# Designing a minibinder for Copine-1

The target is the C2 domain of rat Copine-1.

Target sequence: MAHCVTLVQLSVSCDHLIDKDIGSKSDPLCVLLQDVGGAWAELCRTERVRNCSSPAFSKTLQIEYYFETVQKLRFGIYDIDNKTPELGDDDFLGGAECSLGQIVSSQTLTLPL

Starting binder: NKQTITLKTRFSFADSANLEFFKEMNWEEIKRLLRRSLKLQNPDISEKKLEKFLKRFKKFLEEEIKKQ

Computed backbone of the complex, before any changes:
């Protein structure tokens, strides 16, 4: 089972992120979560890109792809203005759900947030 | 304008044991495994997308073997 696996690095970008305030762009960060036993568990995060509505994150998100399981993922985009790891509902810009198999099979996958 | 997220993937092996697992299979066996996996995770996947993925994964394996 453990031997039937590859490592996947995900490069993340966003387009047309909404601004919280007039006159300034969001400071987005992407959080990757996986459904583990019916609960969403955070796996990793990108860096924050400041004042940008179309970020291309330089930190890749890493996950093991297990060919015999369905790996359900959630991507959350947050407008972060402090350095604490805690994510507030008011910081949320949008999210998307998909399976890892859906991403890998598409080479490049674009989803609405 | 709609907010979107774009995701792009790159494969690798975490350790050599995973590559050795694939090296013990012929390509037809690997294709069957991958087709089963992708249809499980995306039942509506087109045959065109499947064939494109298989081609991409074969190239990835060939490159990893060359690194040895």
């Amino acid at each position: 089972m453990a031997h039937c696996v590859t490592l996947v690095q995900l490069s993340v970008s966003c387009d047309h992120l909404i601004d919280k305030d007039i006159g300034s762009k969001s400071d987005p960060l992407c959080v990757l979560l996986q459904d583990v036993g019916g609960a969403w568990a955070e796996l990793c995060r990108t860096e924050r890109v400041r004042n940008c509505s179309s970020p291309a994150f330089s930190k890749t998100l890493q996950i093991e792809y297990y060919f015999e399981t369905v790996q359900k993922l959630r991507f959350g985009i947050y407008d972060i203005d402090n350095k604490t790891p805690e994510l507030g509902d008011d910081d949320f810009l949008g999210g998307a759900e998909c399976s890892l198999g859906q991403i890998v099979s598409s080479q490049t996958l674009t989803l609405p947030l | 304008n709609k907010q979107t997220i774009t995701l792009k993937t790159r494969f690798s092996f975490a350790d050599s044991a995973n590559l050795e697992f694939f090296k013990e299979m012929n390509w037809e066996e690997i294709k069957r495994l991958l087709r089963r996996s992708l249809k499980l995770q995306n039942p509506d996947i087109s045959e065109k997308k499947l064939e494109k993925f298989l081609k991409r994964f074969k190239k990835f394996l060939e490159e990893e073997i060359k690194k040895q």

Every structure here is modeled, so each effect on binding is a prediction rather than a measurement.

## The binder's strand and its neighbors

Problem: How does the starting binder fare with Q to M at position 3, K to Q at position 8 and L to K at position 33?

Solution: It ranks far worse. The binder's strand slips, putting M3 against target V12 and F75, where binder I5 sat. The second helix's K33 also loses leucine's contacts with target C4 and F67. The starting design remains the current lead.

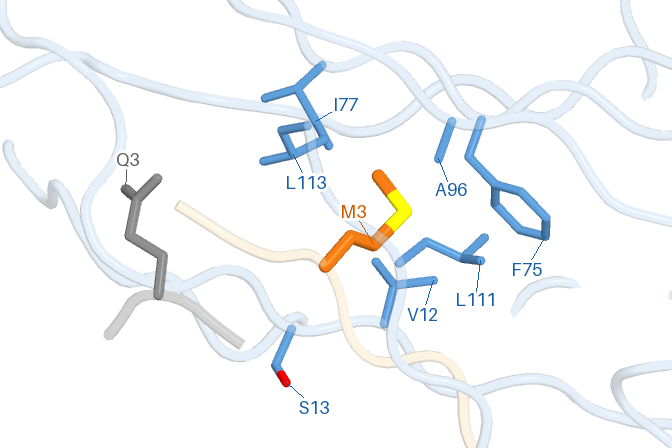
Q to M at position 3 near target V12, F75 and L113, with the old side chain gray, the new orange and target residues blue. Dashes in these pictures mark polar contacts in a single prediction; the text follows the consensus of the predictions, so the two can differ.

Problem: What about Q to I at position 3 with I to W at position 5?

Solution: This pair ranks worse. W5 still touches target V12, F75 and L111, but both edited residues lose their backbone hydrogen bonds. Tryptophan may be too bulky for close strand pairing.

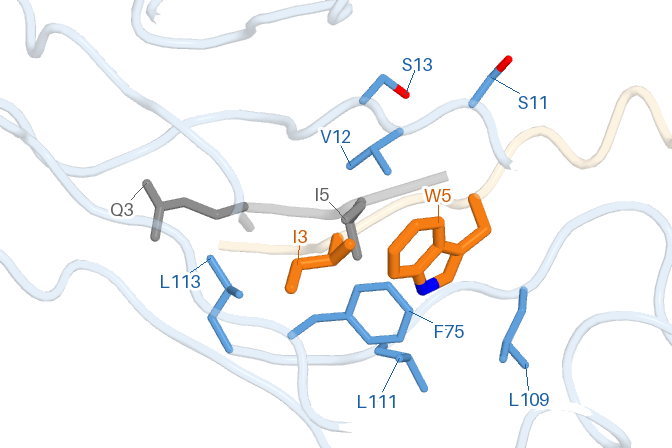
I to W at position 5 and Q to I at position 3, near target V12, F75 and L113.

Problem: What follows from T to S at position 4, R to I at position 10 and F to A at position 53?

Solution: The ranking barely moves. S4 and I10 keep their backbone bonds to target D15 and Q9, which may matter more than their side chains. In the third helix, position 53 trades target V104 for S105.

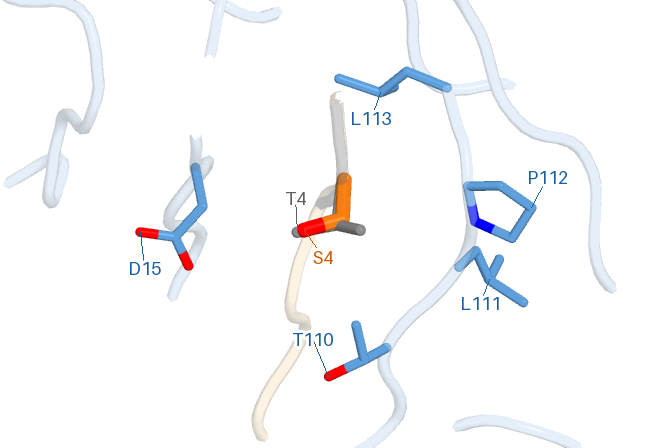
T to S at position 4, near target D15 and T110.

Problem: How do I to E at position 5 and A to L at position 17 fare?

Solution: They rank far worse. L17 reaches target T6, but the pose shifts and E5 leaves target V12 and F75, probably because burying a charge there is costly.

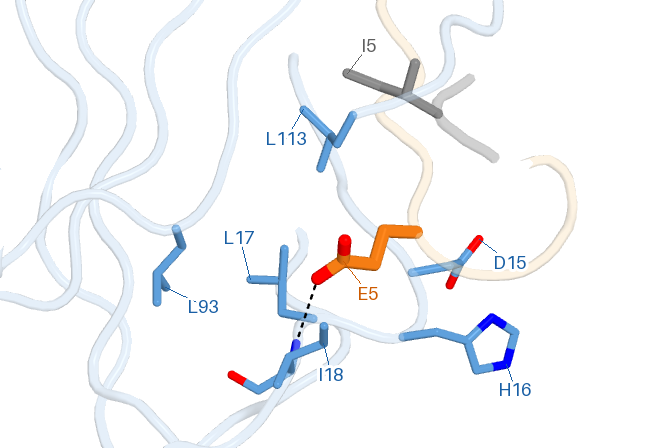
I to E at position 5, near target I18 and L113.

Problem: What comes of S to F at position 12, F to W at position 13 and N to S at position 42?

Solution: The design ranks worse. F12 adds packing against target L7, Q9 and Q62, and W13 stays on target T6. However, binder F57 loses target T6, and binder R10 loses a hydrogen bond to target Q9. The larger rings may disturb their neighbors.

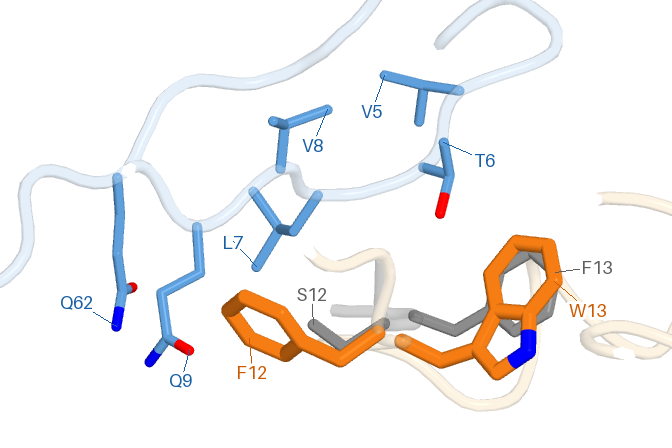
S to F at position 12 and F to W at position 13, near target T6, L7 and Q9.

Problem: What about T to G at position 4, T to Q at position 6 and Q to N at position 41?

Solution: It ranks about the same. The strand keeps its backbone bonds to target D15 and S13. The shorter N41 loses target T69 and V70 but still bonds to S99 and G101, which may suffice.

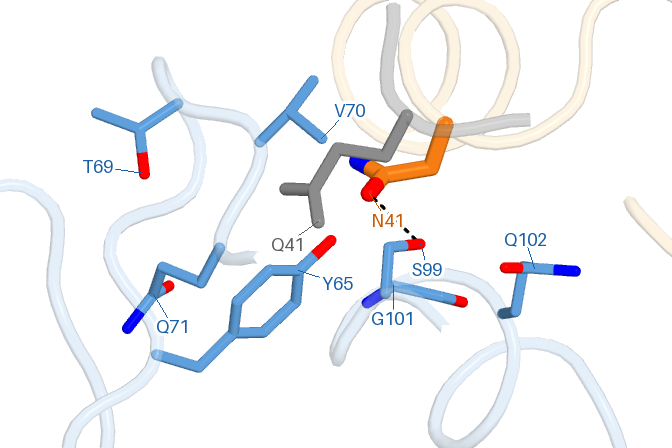
Q to N at position 41, near target S99 and G101.

Problem: Where do I to K at position 5 and T to S at position 6 leave the design?

Solution: It ranks far worse. The strand slides, moving K5 to target L17 and I18 and pairing S6 with target D15 instead of S13. The hydrophobic patch seems to reject either charge.

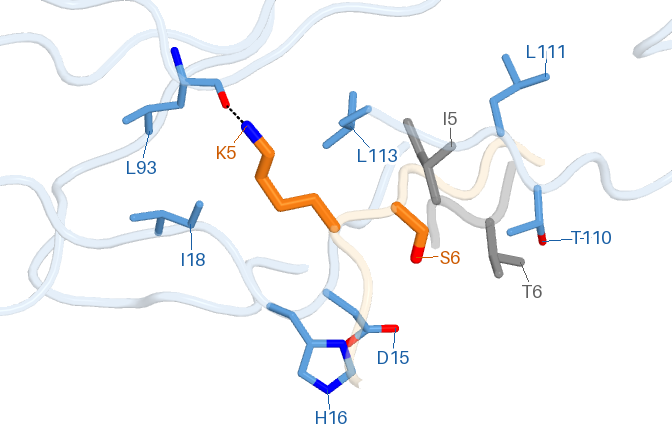
I to K at position 5 and T to S at position 6, near target D15, I18 and L113.

Problem: What happens with R to H at position 10 and F to Y at position 11?

Solution: The result ranks far worse. H10 keeps its backbone pairing, while Y11 retains target V8 and V104 and adds a hydrogen bond to the latter's backbone. The contacts don't explain the drop, though burying a hydroxyl could be costly.

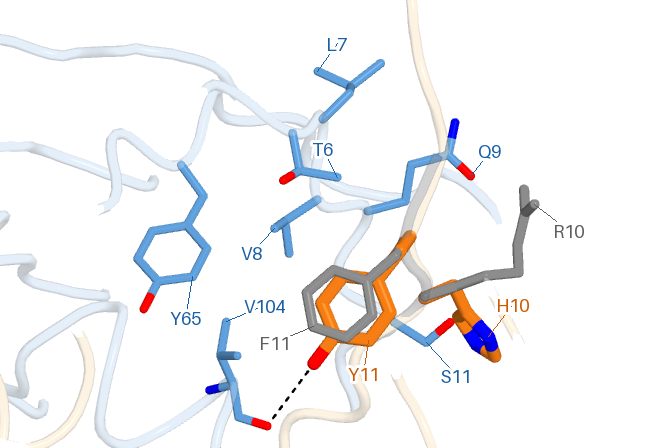
F to Y at position 11 and R to H at position 10, near target V8, Q9 and V104.

## The helices and the strand beside them

Problem: How does the binder take Q to Y at position 41 and F to T at position 60?

Solution: It ranks far worse. Y41 gains target Y65 and Q71 but gives up hydrogen bonds to S99 and G101. T60 makes no lasting contact, and binder F13 and F57 lose target T6. Either edit could be responsible.

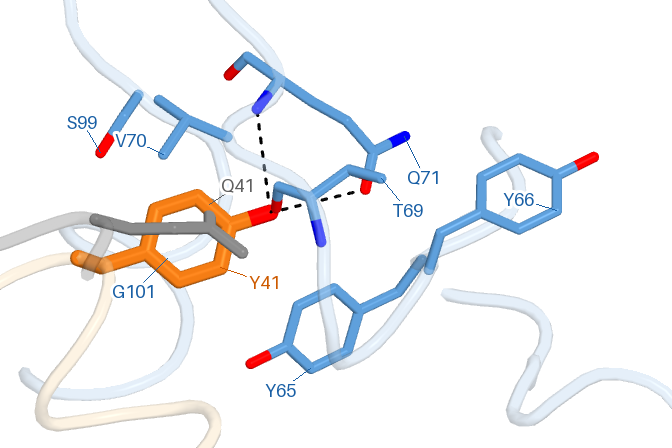
Q to Y at position 41, near target Y65, V70 and Q71.

Problem: What about N to Q at position 1, T to A at position 9 and L to I at position 38?

Solution: This trial ranks better and becomes the current lead. Q1 adds a hydrogen bond to target H16. A9 keeps target I103 and V104, a hydrophobic spot that may suit a methyl better than threonine's hydroxyl. I38 stays on target S105, which binder N42 now bonds to. No single edit can claim the gain.

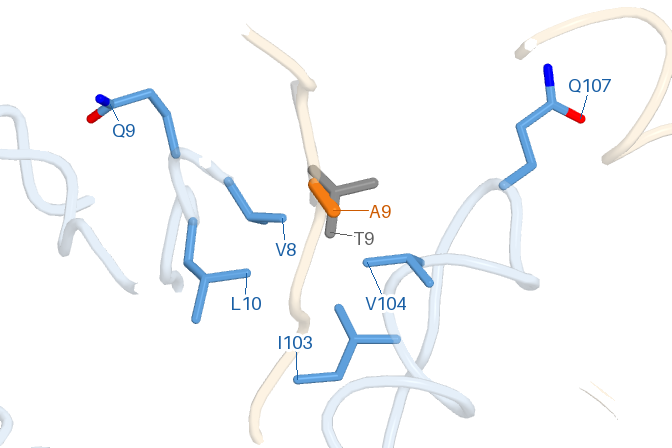
T to A at position 9, near target I103 and V104.

Problem: How does this lead respond to T to Q at position 6, F to I at position 22 and Q to K at position 41?

Solution: The variant ranks far worse. Q6 keeps its backbone pairing and I22 still touches target F67. K41 loses glutamine's hydrogen bonds and sits near target K72, so charge repulsion is a plausible contributor.

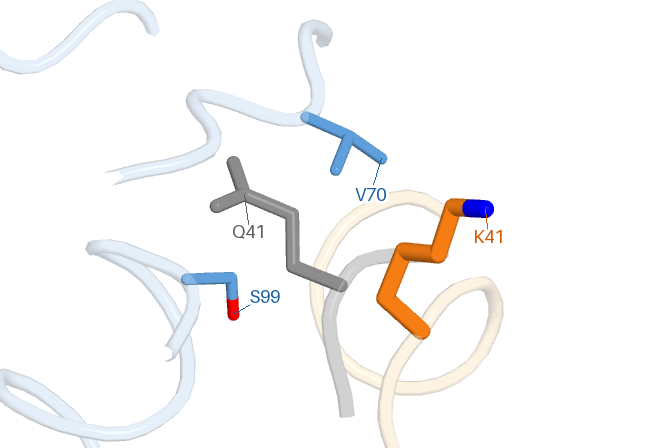
Q to K at position 41, near target V70 and S99.

Problem: What do K to N at position 49 and F to Y at position 57 bring?

Solution: They rank better, and both join the current lead. Position 49 only grazes target S105 before and after. Y57 keeps its packing against target T6 and F67 and adds a hydrogen bond to that threonine, making it the likelier contributor, though the trial doesn't isolate it.

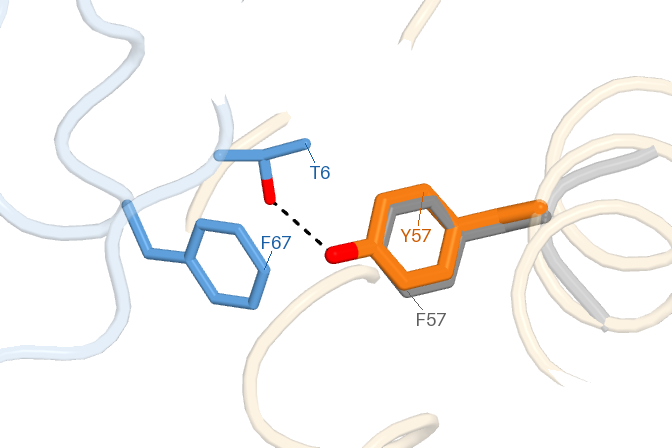
F to Y at position 57, near target T6 and F67.

## The N-terminal loop, strand and third helix

Problem: What follows from Q to I at position 3, T to I at position 4 and I to N at position 5?

Solution: Together they rank far worse. The strand shifts, N5 abandons target V12 and F75, and I3 and I4 lack their predecessors' backbone bonds. Even an uncharged polar residue seems unsuited to position 5.

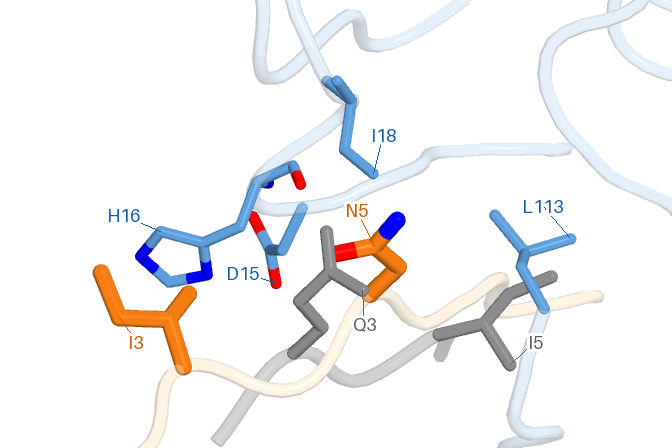
I to N at position 5 and Q to I at position 3, near target H16 and L113.

Problem: How about K to Y at position 2, F to R at position 11 and F to V at position 60?

Solution: This ranks far worse. Position 2 stays peripheral, but R11 loses packing against target V8 and V104, while binder V60 and Y57 stop packing against target T6. Removing the phenylalanines probably loosens an aromatic cluster.

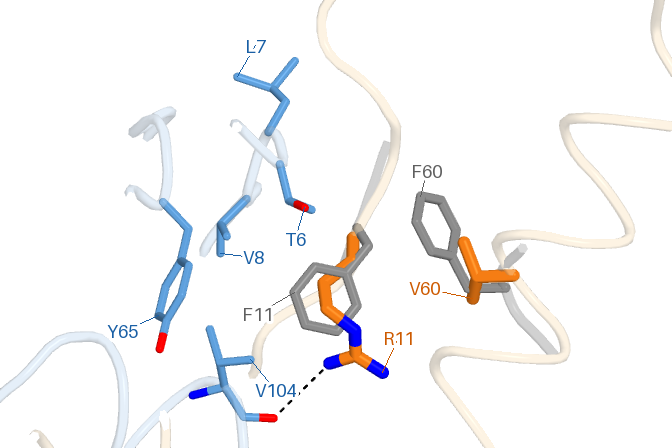
F to R at position 11 and F to V at position 60, near target T6, V8 and V104.

Problem: What happens with Q to P at position 3 and S to A at position 12?

Solution: The ranking is essentially unchanged. P3 loses target L17, I18 and L93 but keeps its backbone bond to L113. A12 stays paired with target L7. Preserving the strand's alignment may be what counts.

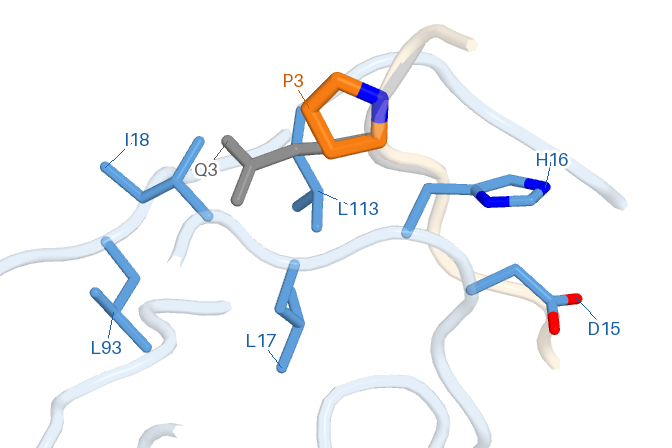
Q to P at position 3, near target I18 and L113.

Problem: And Q to P at position 3 with T to S at position 4?

Solution: This also ranks about level with the current lead, which stays. S4 loses packing against target T110, but backbone bonds to target D15 and L113 persist.

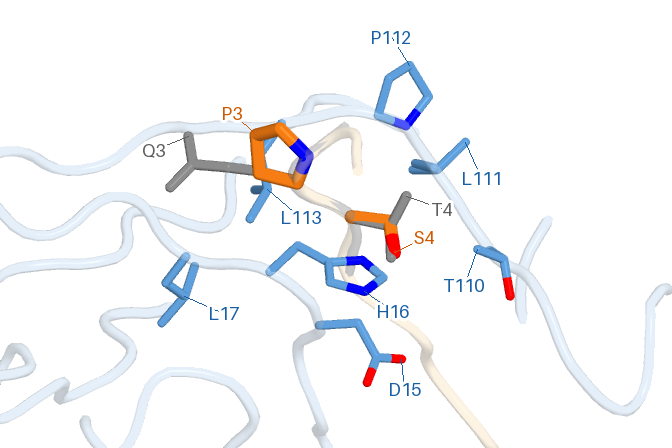
Q to P at position 3 and T to S at position 4, near target D15, T110 and L113.

Problem: How do K to R at position 2, R to Y at position 10 and F to T at position 60 fare?

Solution: They rank worse. R2's backbone gains a bond to target H16, but Y10 stops packing against target Q9. T60 loses target T6 and binder Y57 loses target F67, suggesting that F60 supports the neighboring ring.

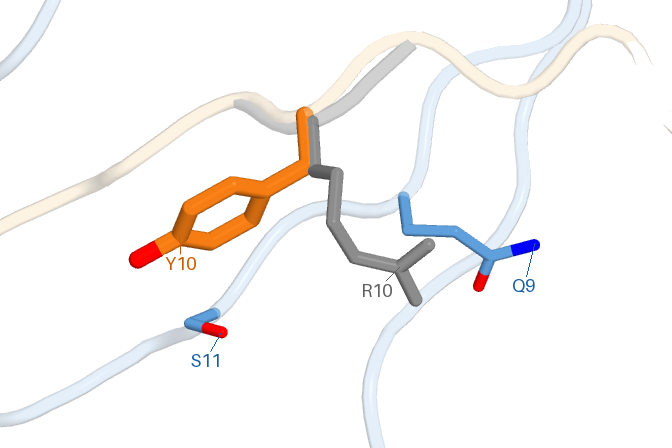
R to Y at position 10, near target Q9 and S11.

Problem: What comes of I to L at position 45 and R to P at position 56?

Solution: The pair ranks far worse. Position 45 still only brushes target S105. P56 loses arginine's hydrogen bonds to the backbone of target V104, S105 and S106, and may also distort the third helix.

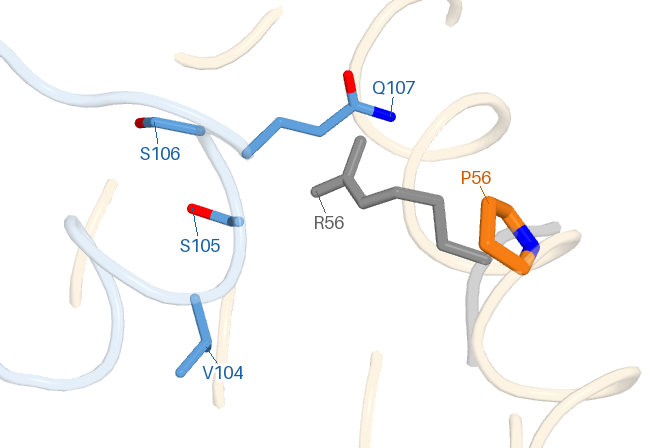
R to P at position 56, near target V104, S105 and S106.

## The whole interface

The best design ranks far better than the start, with a confidently predicted interface. It carries N to Q at position 1, T to A at position 9, L to I at position 38, K to N at position 49 and F to Y at position 57.

Final binder: QKQTITLKARFSFADSANLEFFKEMNWEEIKRLLRRSIKLQNPDISEKNLEKFLKRYKKFLEEEIKKQ

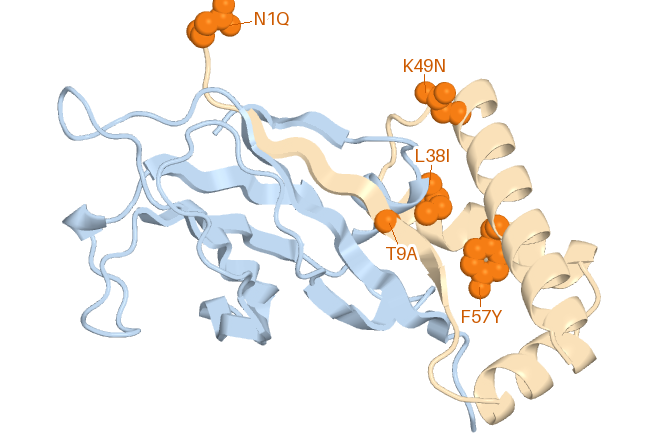
The final complex, with the target pale blue, the binder pale orange and side chains that differ from the start as orange spheres.

Because the edits came in groups, preferences at single positions are inferences. The predictions favor a binder strand that pairs with target backbone on both sides, with binder I5 and L7 against target V12 and F75. They favor a small residue at position 9 and phenylalanine at 11. Positions 3 and 4 allow some variety while backbone pairing holds.

In the binder's helices, they favor a neutral amide at 41, arginine at 56 to bond with target backbone, and aromatic Y57 and F60 around target T6. They disfavor charged, polar or oversized residues at 5, tyrosine or arginine at 11, lysine or tyrosine at 41, proline at 56 and smaller side chains at 60.